# Shaping a minibinder against a Providencia YhcH/YjgK/YiaL protein

An arginine sits in a loop of our target, a YhcH/YjgK/YiaL family protein from Providencia, and hydrogen-bonds to the backbone of a 73-residue minibinder.

Target: MILQKYENLINSNILPISVRELLSQYTINDLKRLNDGFYSFDGISSEDINLTRKTLTTEPKESRVIEMHSKYIDIHIPLSGDEKILLSIDDGIDNICFESSEKEDYKLFKQMCCEKEIILSTGDALVIFPGELHATQLEVDKSQELSKIIIKIRYDKFY

Starting binder: KLEEILKGLEPKNYRKMTADELIDLYKDAKEISPALGKLVLHSISSGSNMAFAAARRAAAGEDPEEVVKEVIN

Here is the predicted structure of the unmutated complex.
């Protein structure tokens, strides 16, 4: 997992050059101007890389589930509002998987009280790799409106 | 059981539920139909009011398979 400003992420060598070049099609200001919806990147299939802009209401920590992906990298970018994220860095060995789907690329787990907490602010970017356990959309202090971008990148195409 | 699912899918109710309660709601929905279960699970993972509203439409009588096609990519 990588925590960085989105503008630094697209202007540095942190990610593979092919990924960085694709992400550079959207600056932070471009992302802020989008309407909610689903977007593609020029010159590549939306199955390989895509972008979703959505508006949601943050939820109490106690209502959130842990998720993991096997095929896609997720990049989470708040545009308006703050987002708390739970991360597991110890493993998932004791996490109880209660549902999964290969087709939809997820495994879902209950929280195990060992998760690390981070706060994403507007323009921050969190890159989550396949196999990394995370919960998103947690409230910081209270339930609030959050607008965010999620970029999905197919790991086996770029790594 | 369906009435309990409908009640649980109201904003005033699901916003107060813990993850364990939401997972139980999912399991109950899945027993009624796999598609309804999928809608509830998608709602839990996405945290989206629109996803919960779609799940409620299916629980209220719309065809769950058609609602799945509408809201799940």
């Amino acid at each position: 997992m990588i925590l960085q400003k989105y503008e630094n992420l697209i202007n540095s060598n942190i990610l593979p050059i092919s990924v960085r070049e694709l992400l550079s099609q959207y600056t932070i200001n471009d992302l802020k101007r989008l309407n909610d919806g689903f977007y593609s990147f020029d010159g590549i299939s939306s199955e390989d890389i895509n972008l979703t802009r959505k508006t949601l209401t943050t939820e109490p920590k106690e209502s959130r589930v842990i998720e993991m992906h096997s095929k896609y990298i997720d990049i989470h970018i708040p545009l308006s509002g703050d987002e708390k994220i739970l991360l597991s860095i110890d493993d998932g060995i004791d996490n109880i998987c209660f549902e999964s789907s290969e087709k939809e690329d997820y495994k879902l787990f209950k929280q195990m009280c060992c998760e690390k907490e981070i706060i994403l602010s507007t323009g921050d970017a969190l890159v989550i790799f396949p196999g990394e356990l995370h919960a998103t959309q947690l409230e910081v202090d209270k339930s609030q409106e959050l607008s965010k971008i999620i970029i999905k990148i197919r790991y086996d195409k770029f790594y | 059981k369906l009435e309990e699912i409908l009640k649980g899918l109201e904003p005033k109710n699901y916003r107060k539920m813990t993850a364990d309660e939401l997972i139980d709601l999912y399991k109950d929905a899945k027993e009624i139909s796999p598609a309804l279960g999928k809608l509830v699970l998608h709602s839990i993972s996405s945290g989206s009011n629109m996803a919960f509203a779609a799940a409620r439409r299916a629980a209220a009588g719309e065809d769950p398979e058609e609602v799945v096609k509408e809201v799940i990519n």

All structures and outcomes here are computed predictions, so real binding may differ. Each variant is compared with the working design, the best so far. Mutations are always in the binder, and the residues they touch are the target's.

## Along the interface helices

Problem: Ala19 in helix 3 shares a backbone hydrogen bond with target Glu62. What does Ala19→Glu do?

Solution: Predicted affinity is lower. No reliable pose emerges, though repulsion from Glu62 is a possible cause.

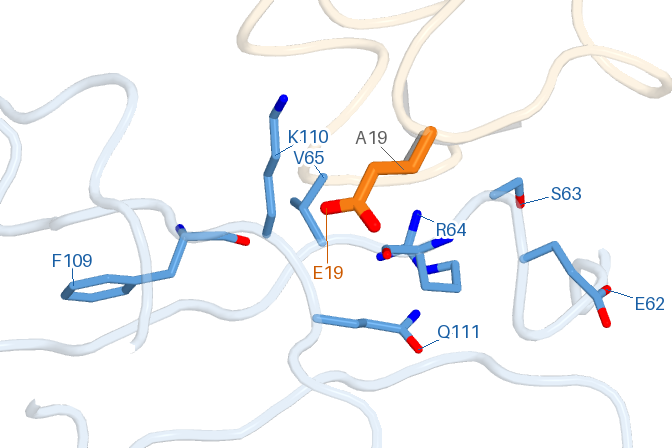
Ala19→Glu overlaid on the earlier pose near target Glu62 and Lys110, with the old side chain gray, the new orange and target residues blue. Here and below, any dashes link polar atoms that lie close in one sampled model; the text goes by what most predictions agree on, which may be fewer bonds.

Problem: Arg15 grazes target Thr57 and Glu59, while Lys38 forms a salt bridge with Glu104. How do Arg15→Glu and Lys38→Arg fare?

Solution: The pair scores below the working design. Its placement is uncertain, and neither mutation can be singled out.

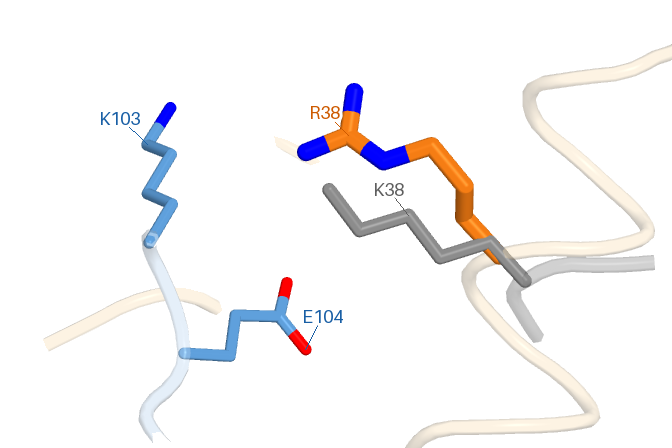
Lys38→Arg beside target Lys103 and Glu104.

Problem: Ile23 rests against target Phe98 and Lys110. What about Ile23→Tyr, with Arg15→Lys at the light Thr57 and Glu59 contact?

Solution: This variant is inferior by the score and cannot be placed confidently. Tyrosine may crowd its neighbors, but either change could be responsible.

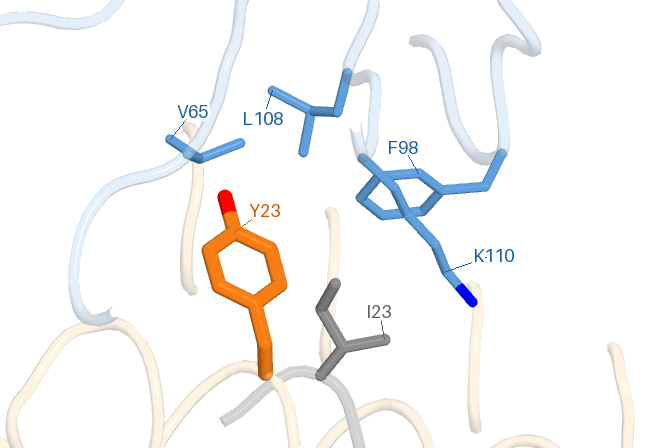
Ile23→Tyr near target Phe98 and Lys110.

Problem: Ile44 in helix 4 touches target Val65, and its backbone bonds to Arg64. What follows from Ile44→Thr?

Solution: It is expected to reduce affinity, so the starting design stays. The pose is unresolved; a smaller, polar side chain may cover Val65 poorly.

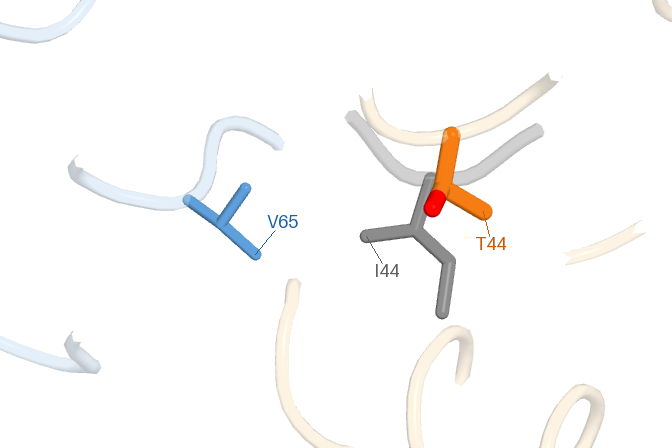
Ile44→Thr beside target Val65.

Problem: Ser45 lies against target Leu108 and also bonds to Arg64 through its backbone. Does Ser45→Thr matter?

Solution: Predicted affinity is much higher, and this becomes the working design. Both contacts persist. Binder Ser48 now meets target Lys54 and binder Asn49 bonds to Thr55, while binder Leu22 eases off Ser63. The added methyl may seat the helix more snugly.

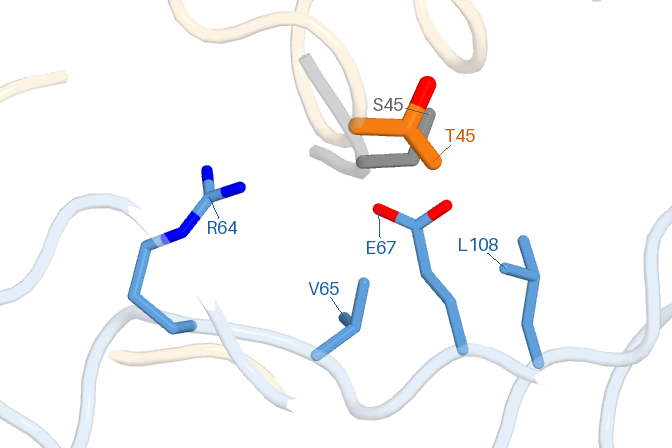
Ser45→Thr near target Arg64, Val65 and Leu108.

## Around the binder's loops

Problem: Asn49 in helix 5 pairs backbone to backbone with target Thr55. What happens with Asn49→Ser?

Solution: It scores far below the working design. That bond disappears, as do binder Ser48's contact with Lys54 and binder Arg15's hydrogen bond to Thr57. Asparagine's side chain may help position the local backbone.

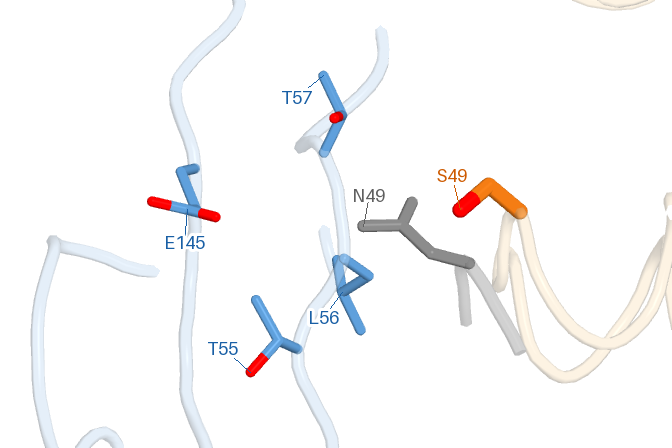
Asn49→Ser near target Thr55 and Thr57.

Problem: Ile72, in the binder's tail, brushes target Glu104. What does Ile72→Val change?

Solution: Predicted affinity is lower. Valine makes the same faint contact, so the interface offers no clear explanation.

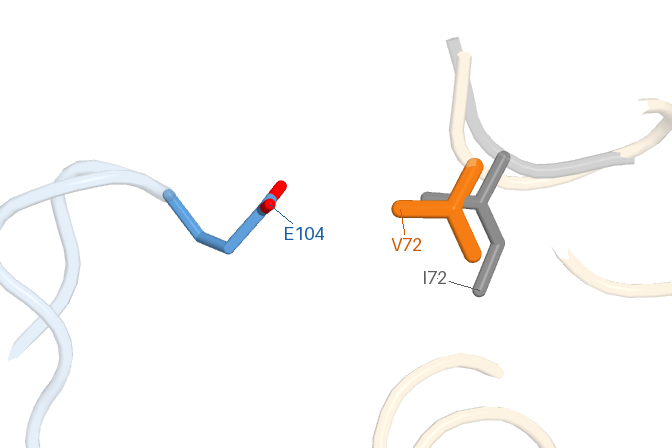
Ile72→Val beside target Glu104.

Problem: Gly47, in the loop after helix 4, lightly touches target Leu56, Arg64 and Gln137. How does Gly47→Phe compare?

Solution: It is far inferior by the score. Phenylalanine meets Glu59 and Ser63 and bonds to Gln137 through its backbone, but binder Arg15, Met17 and Lys38 lose polar contacts. This turn may need glycine's small size or flexibility.

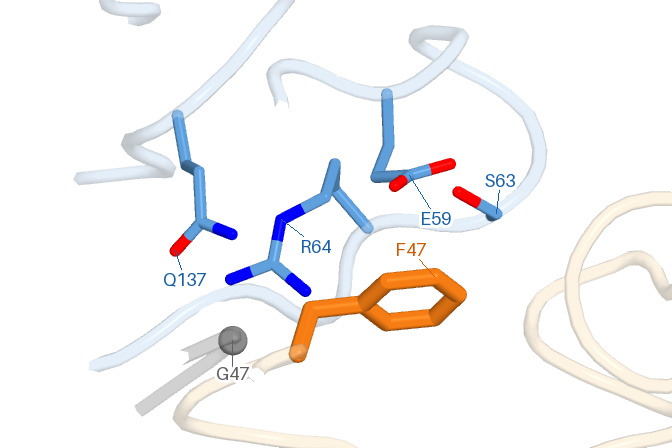
Gly47→Phe near target Glu59, Ser63 and Gln137.

## Helix 3 and its neighbors

Problem: Ala19 now touches target Ser63 as well as bonding to Glu62. What comes of Ala19→Leu?

Solution: The variant scores above the working design and replaces it. Leucine keeps both contacts and reaches Arg64, Val65 and Lys110, probably adding hydrophobic contact with the valine and the long carbon stems of the other two.

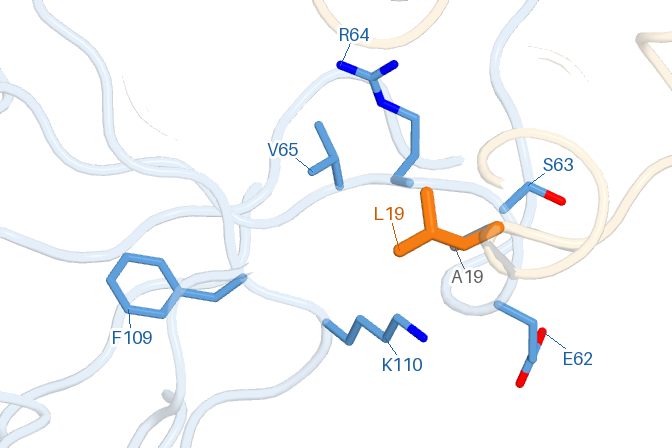
Ala19→Leu among target Ser63, Arg64, Val65 and Lys110.

Problem: Leu19 lines that target loop, and Ile23 meets Phe98 and Lys110. What if Leu19→Lys accompanies Ile23→Tyr?

Solution: Predicted affinity is much lower, with no dependable pose. A positive charge near Arg64 and Lys110, tyrosine's bulk, or both could be at fault.

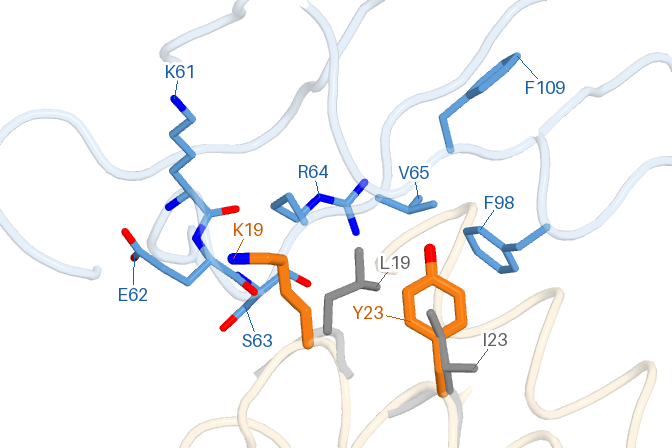
Leu19→Lys and Ile23→Tyr overlaid on the earlier pose near target Arg64, Val65 and Phe98.

Problem: With Ile23 against target Phe98 and Lys110, and Asn49 bonded to Thr55, what do Ile23→Gln and Asn49→Gln do?

Solution: Together they are expected to reduce affinity sharply. Gln23 still touches Phe98 and hydrogen-bonds to Lys110, but Gln49 only skims its neighbors. The lost backbone bond and a more polar position 23 may both contribute.

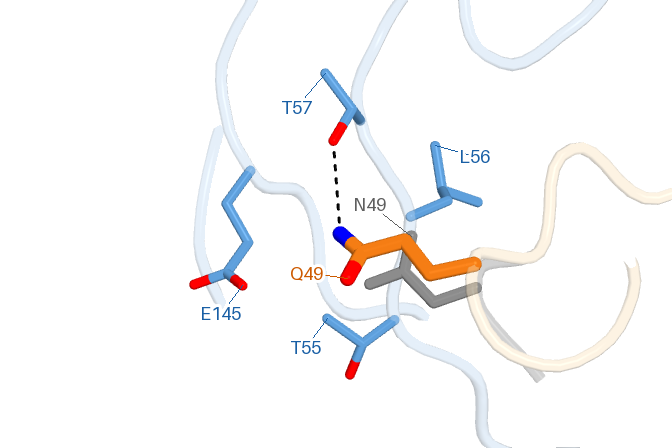
Asn49→Gln near target Thr55, Leu56, Thr57 and Glu145.

Problem: Thr18 grazes target Glu62 and Ser63, while Thr45 contacts Arg64, Val65 and Leu108. How do Thr18→Tyr and Thr45→Lys perform?

Solution: They score far below the working design. Tyr18 finds no stable partner, and Lys45 trades Val65 for Tyr106. Placing a charge near Arg64 may be costly, though its effect is not isolated.

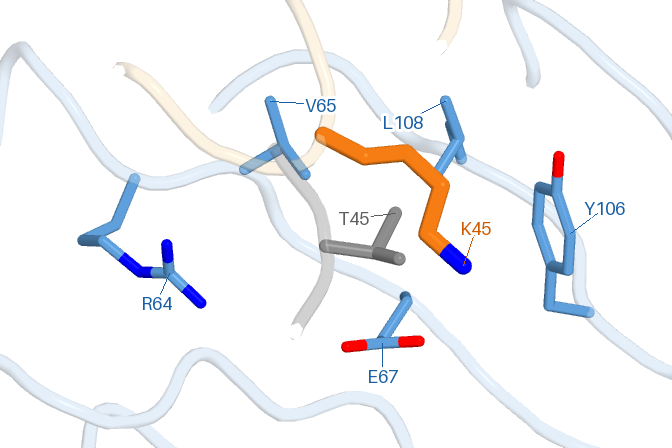
Thr45→Lys near target Arg64, Tyr106 and Leu108.

Problem: Tyr26 leans on target Glu99 and hydrogen-bonds to it, while Ile72 brushes Glu104. What about Tyr26→Leu with Ile72→Leu?

Solution: The result is much inferior by the score. Leu26 hardly reaches Glu99, Leu72 has no lasting contact, and binder Met17 loses its bond to Ser63. Removing tyrosine's hydroxyl plausibly accounts for part of the drop.

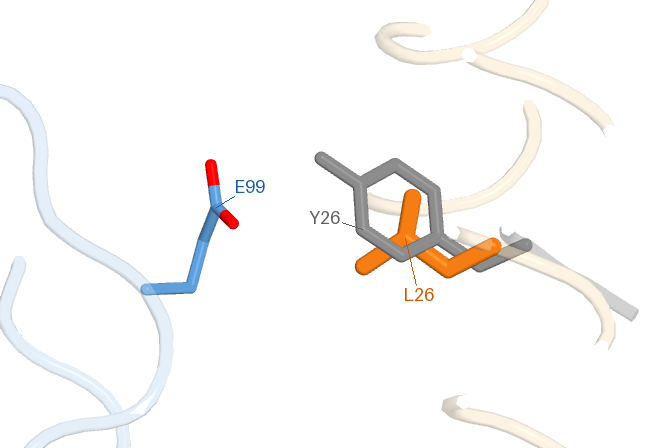
Tyr26→Leu beside target Glu99.

## The end of helix 4 and the adjoining turn

Problem: Ser48 sits against target Lys54, with Ile72 just reaching Glu104. What follows from Ser48→Thr and Ile72→Val?

Solution: Predicted affinity is far lower. The binder shifts, Thr48 only grazes Leu56, Val72 loses contact, and binder Arg15, Met17 and Leu19 give up hydrogen bonds. Branching may strain the turn, but Ile72→Val was also unfavorable alone.

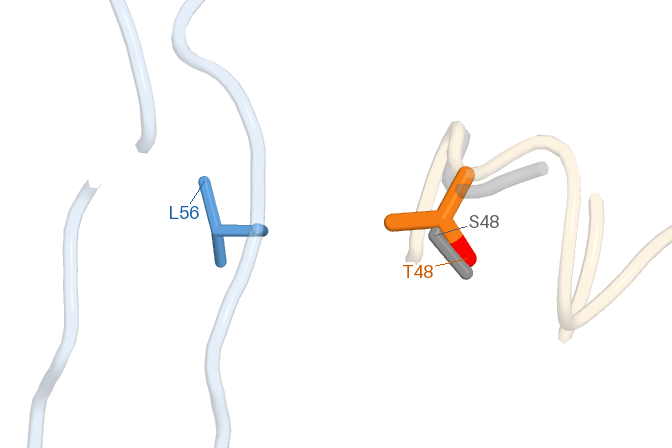
Ser48→Thr near target Leu56, with the old binder overlaid on the new pose.

Problem: Gly47 makes only light contact with target Leu56, Arg64 and Gln137. What does Gly47→Asp bring?

Solution: It is expected to reduce affinity greatly. Aspartate merely brushes Thr55 in a shifted pose, and despite new contacts elsewhere, those same hydrogen bonds break. As with phenylalanine, the turn seems to suit glycine better.

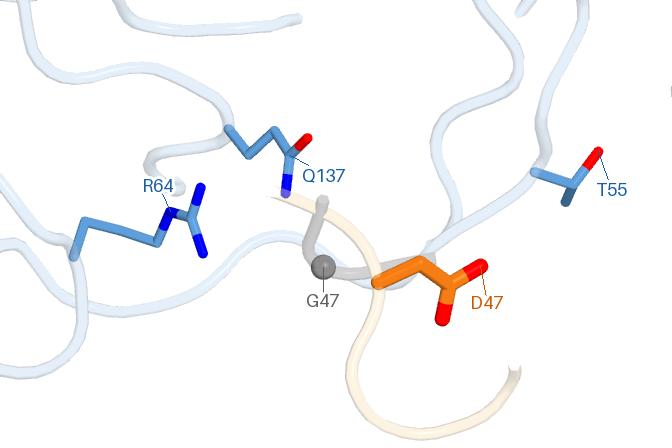
Gly47→Asp near target Thr55, Arg64 and Gln137.

Problem: Asn49 holds its backbone bond to target Thr55. How does Asn49→Leu fare?

Solution: It scores far below the working design and yields no trustworthy pose. Alongside serine and glutamine, this suggests that both asparagine's length and its polarity matter.

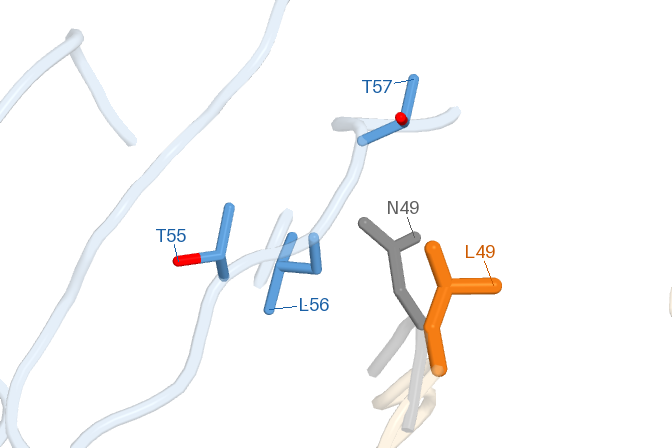
Asn49→Leu near target Thr55, Leu56 and Thr57.

Problem: Leu22 scarcely reaches target Ser63, while Thr45 touches Val65 and Leu108 and bonds to Arg64. What do Leu22→Arg and Thr45→Trp do?

Solution: Predicted affinity is higher, and both are kept. Arg22 forms a salt bridge with Glu59 and bonds to Ser63's backbone. Trp45 retains the Arg64 bond, adds one to Glu67, and lies against Glu104, Tyr106 and Lys152. Binder His42 also engages Glu104. These gains apparently outweigh the hydrogen bonds lost by binder Arg15, Met17 and Leu19, though neither mutation can take sole credit.

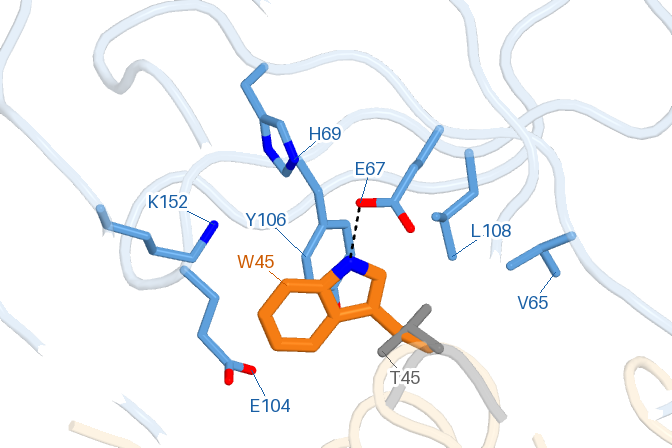
Thr45→Trp among target Glu67, Glu104, Tyr106 and Lys152.

## The whole interface

The best design carries Ala19→Leu, Leu22→Arg and Ser45→Trp, the last by way of threonine, and scores far above the start.

Final binder: KLEEILKGLEPKNYRKMTLDERIDLYKDAKEISPALGKLVLHSIWSGSNMAFAAARRAAAGEDPEEVVKEVIN

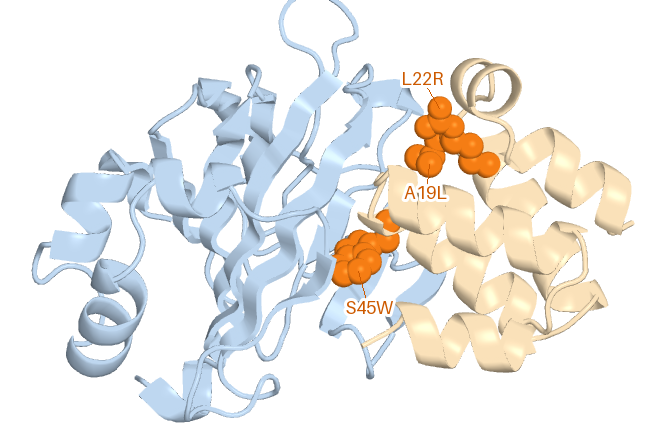
The final complex, with the target pale blue, the binder pale orange and side chains that differ from the start as orange spheres.

On binder helix 3, the predictions favor hydrophobic Leu19 against the target's Arg64 loop and Ile23 against Phe98. Polar partners surround them: binder Tyr26 and Lys30 meet target Glu99, and binder Asp20 meets Lys110.

On helix 4, they favor Leu41 against target Tyr106 and Leu108, isoleucine at 44, and backbone bonds to target Arg64. Position 45 does well with an uncharged side chain offering more nonpolar surface than serine, and best as tryptophan paired with Arg22.

Beyond that helix, they favor keeping binder Gly47, Ser48 and Asn49 intact, along with Ile72 in the tail. The changes to avoid are a charge at 19, a side chain at 47 and replacements for Asn49. Paired mutations also caution, less firmly, against tyrosine or glutamine at 23, leucine at 26 and lysine at 45.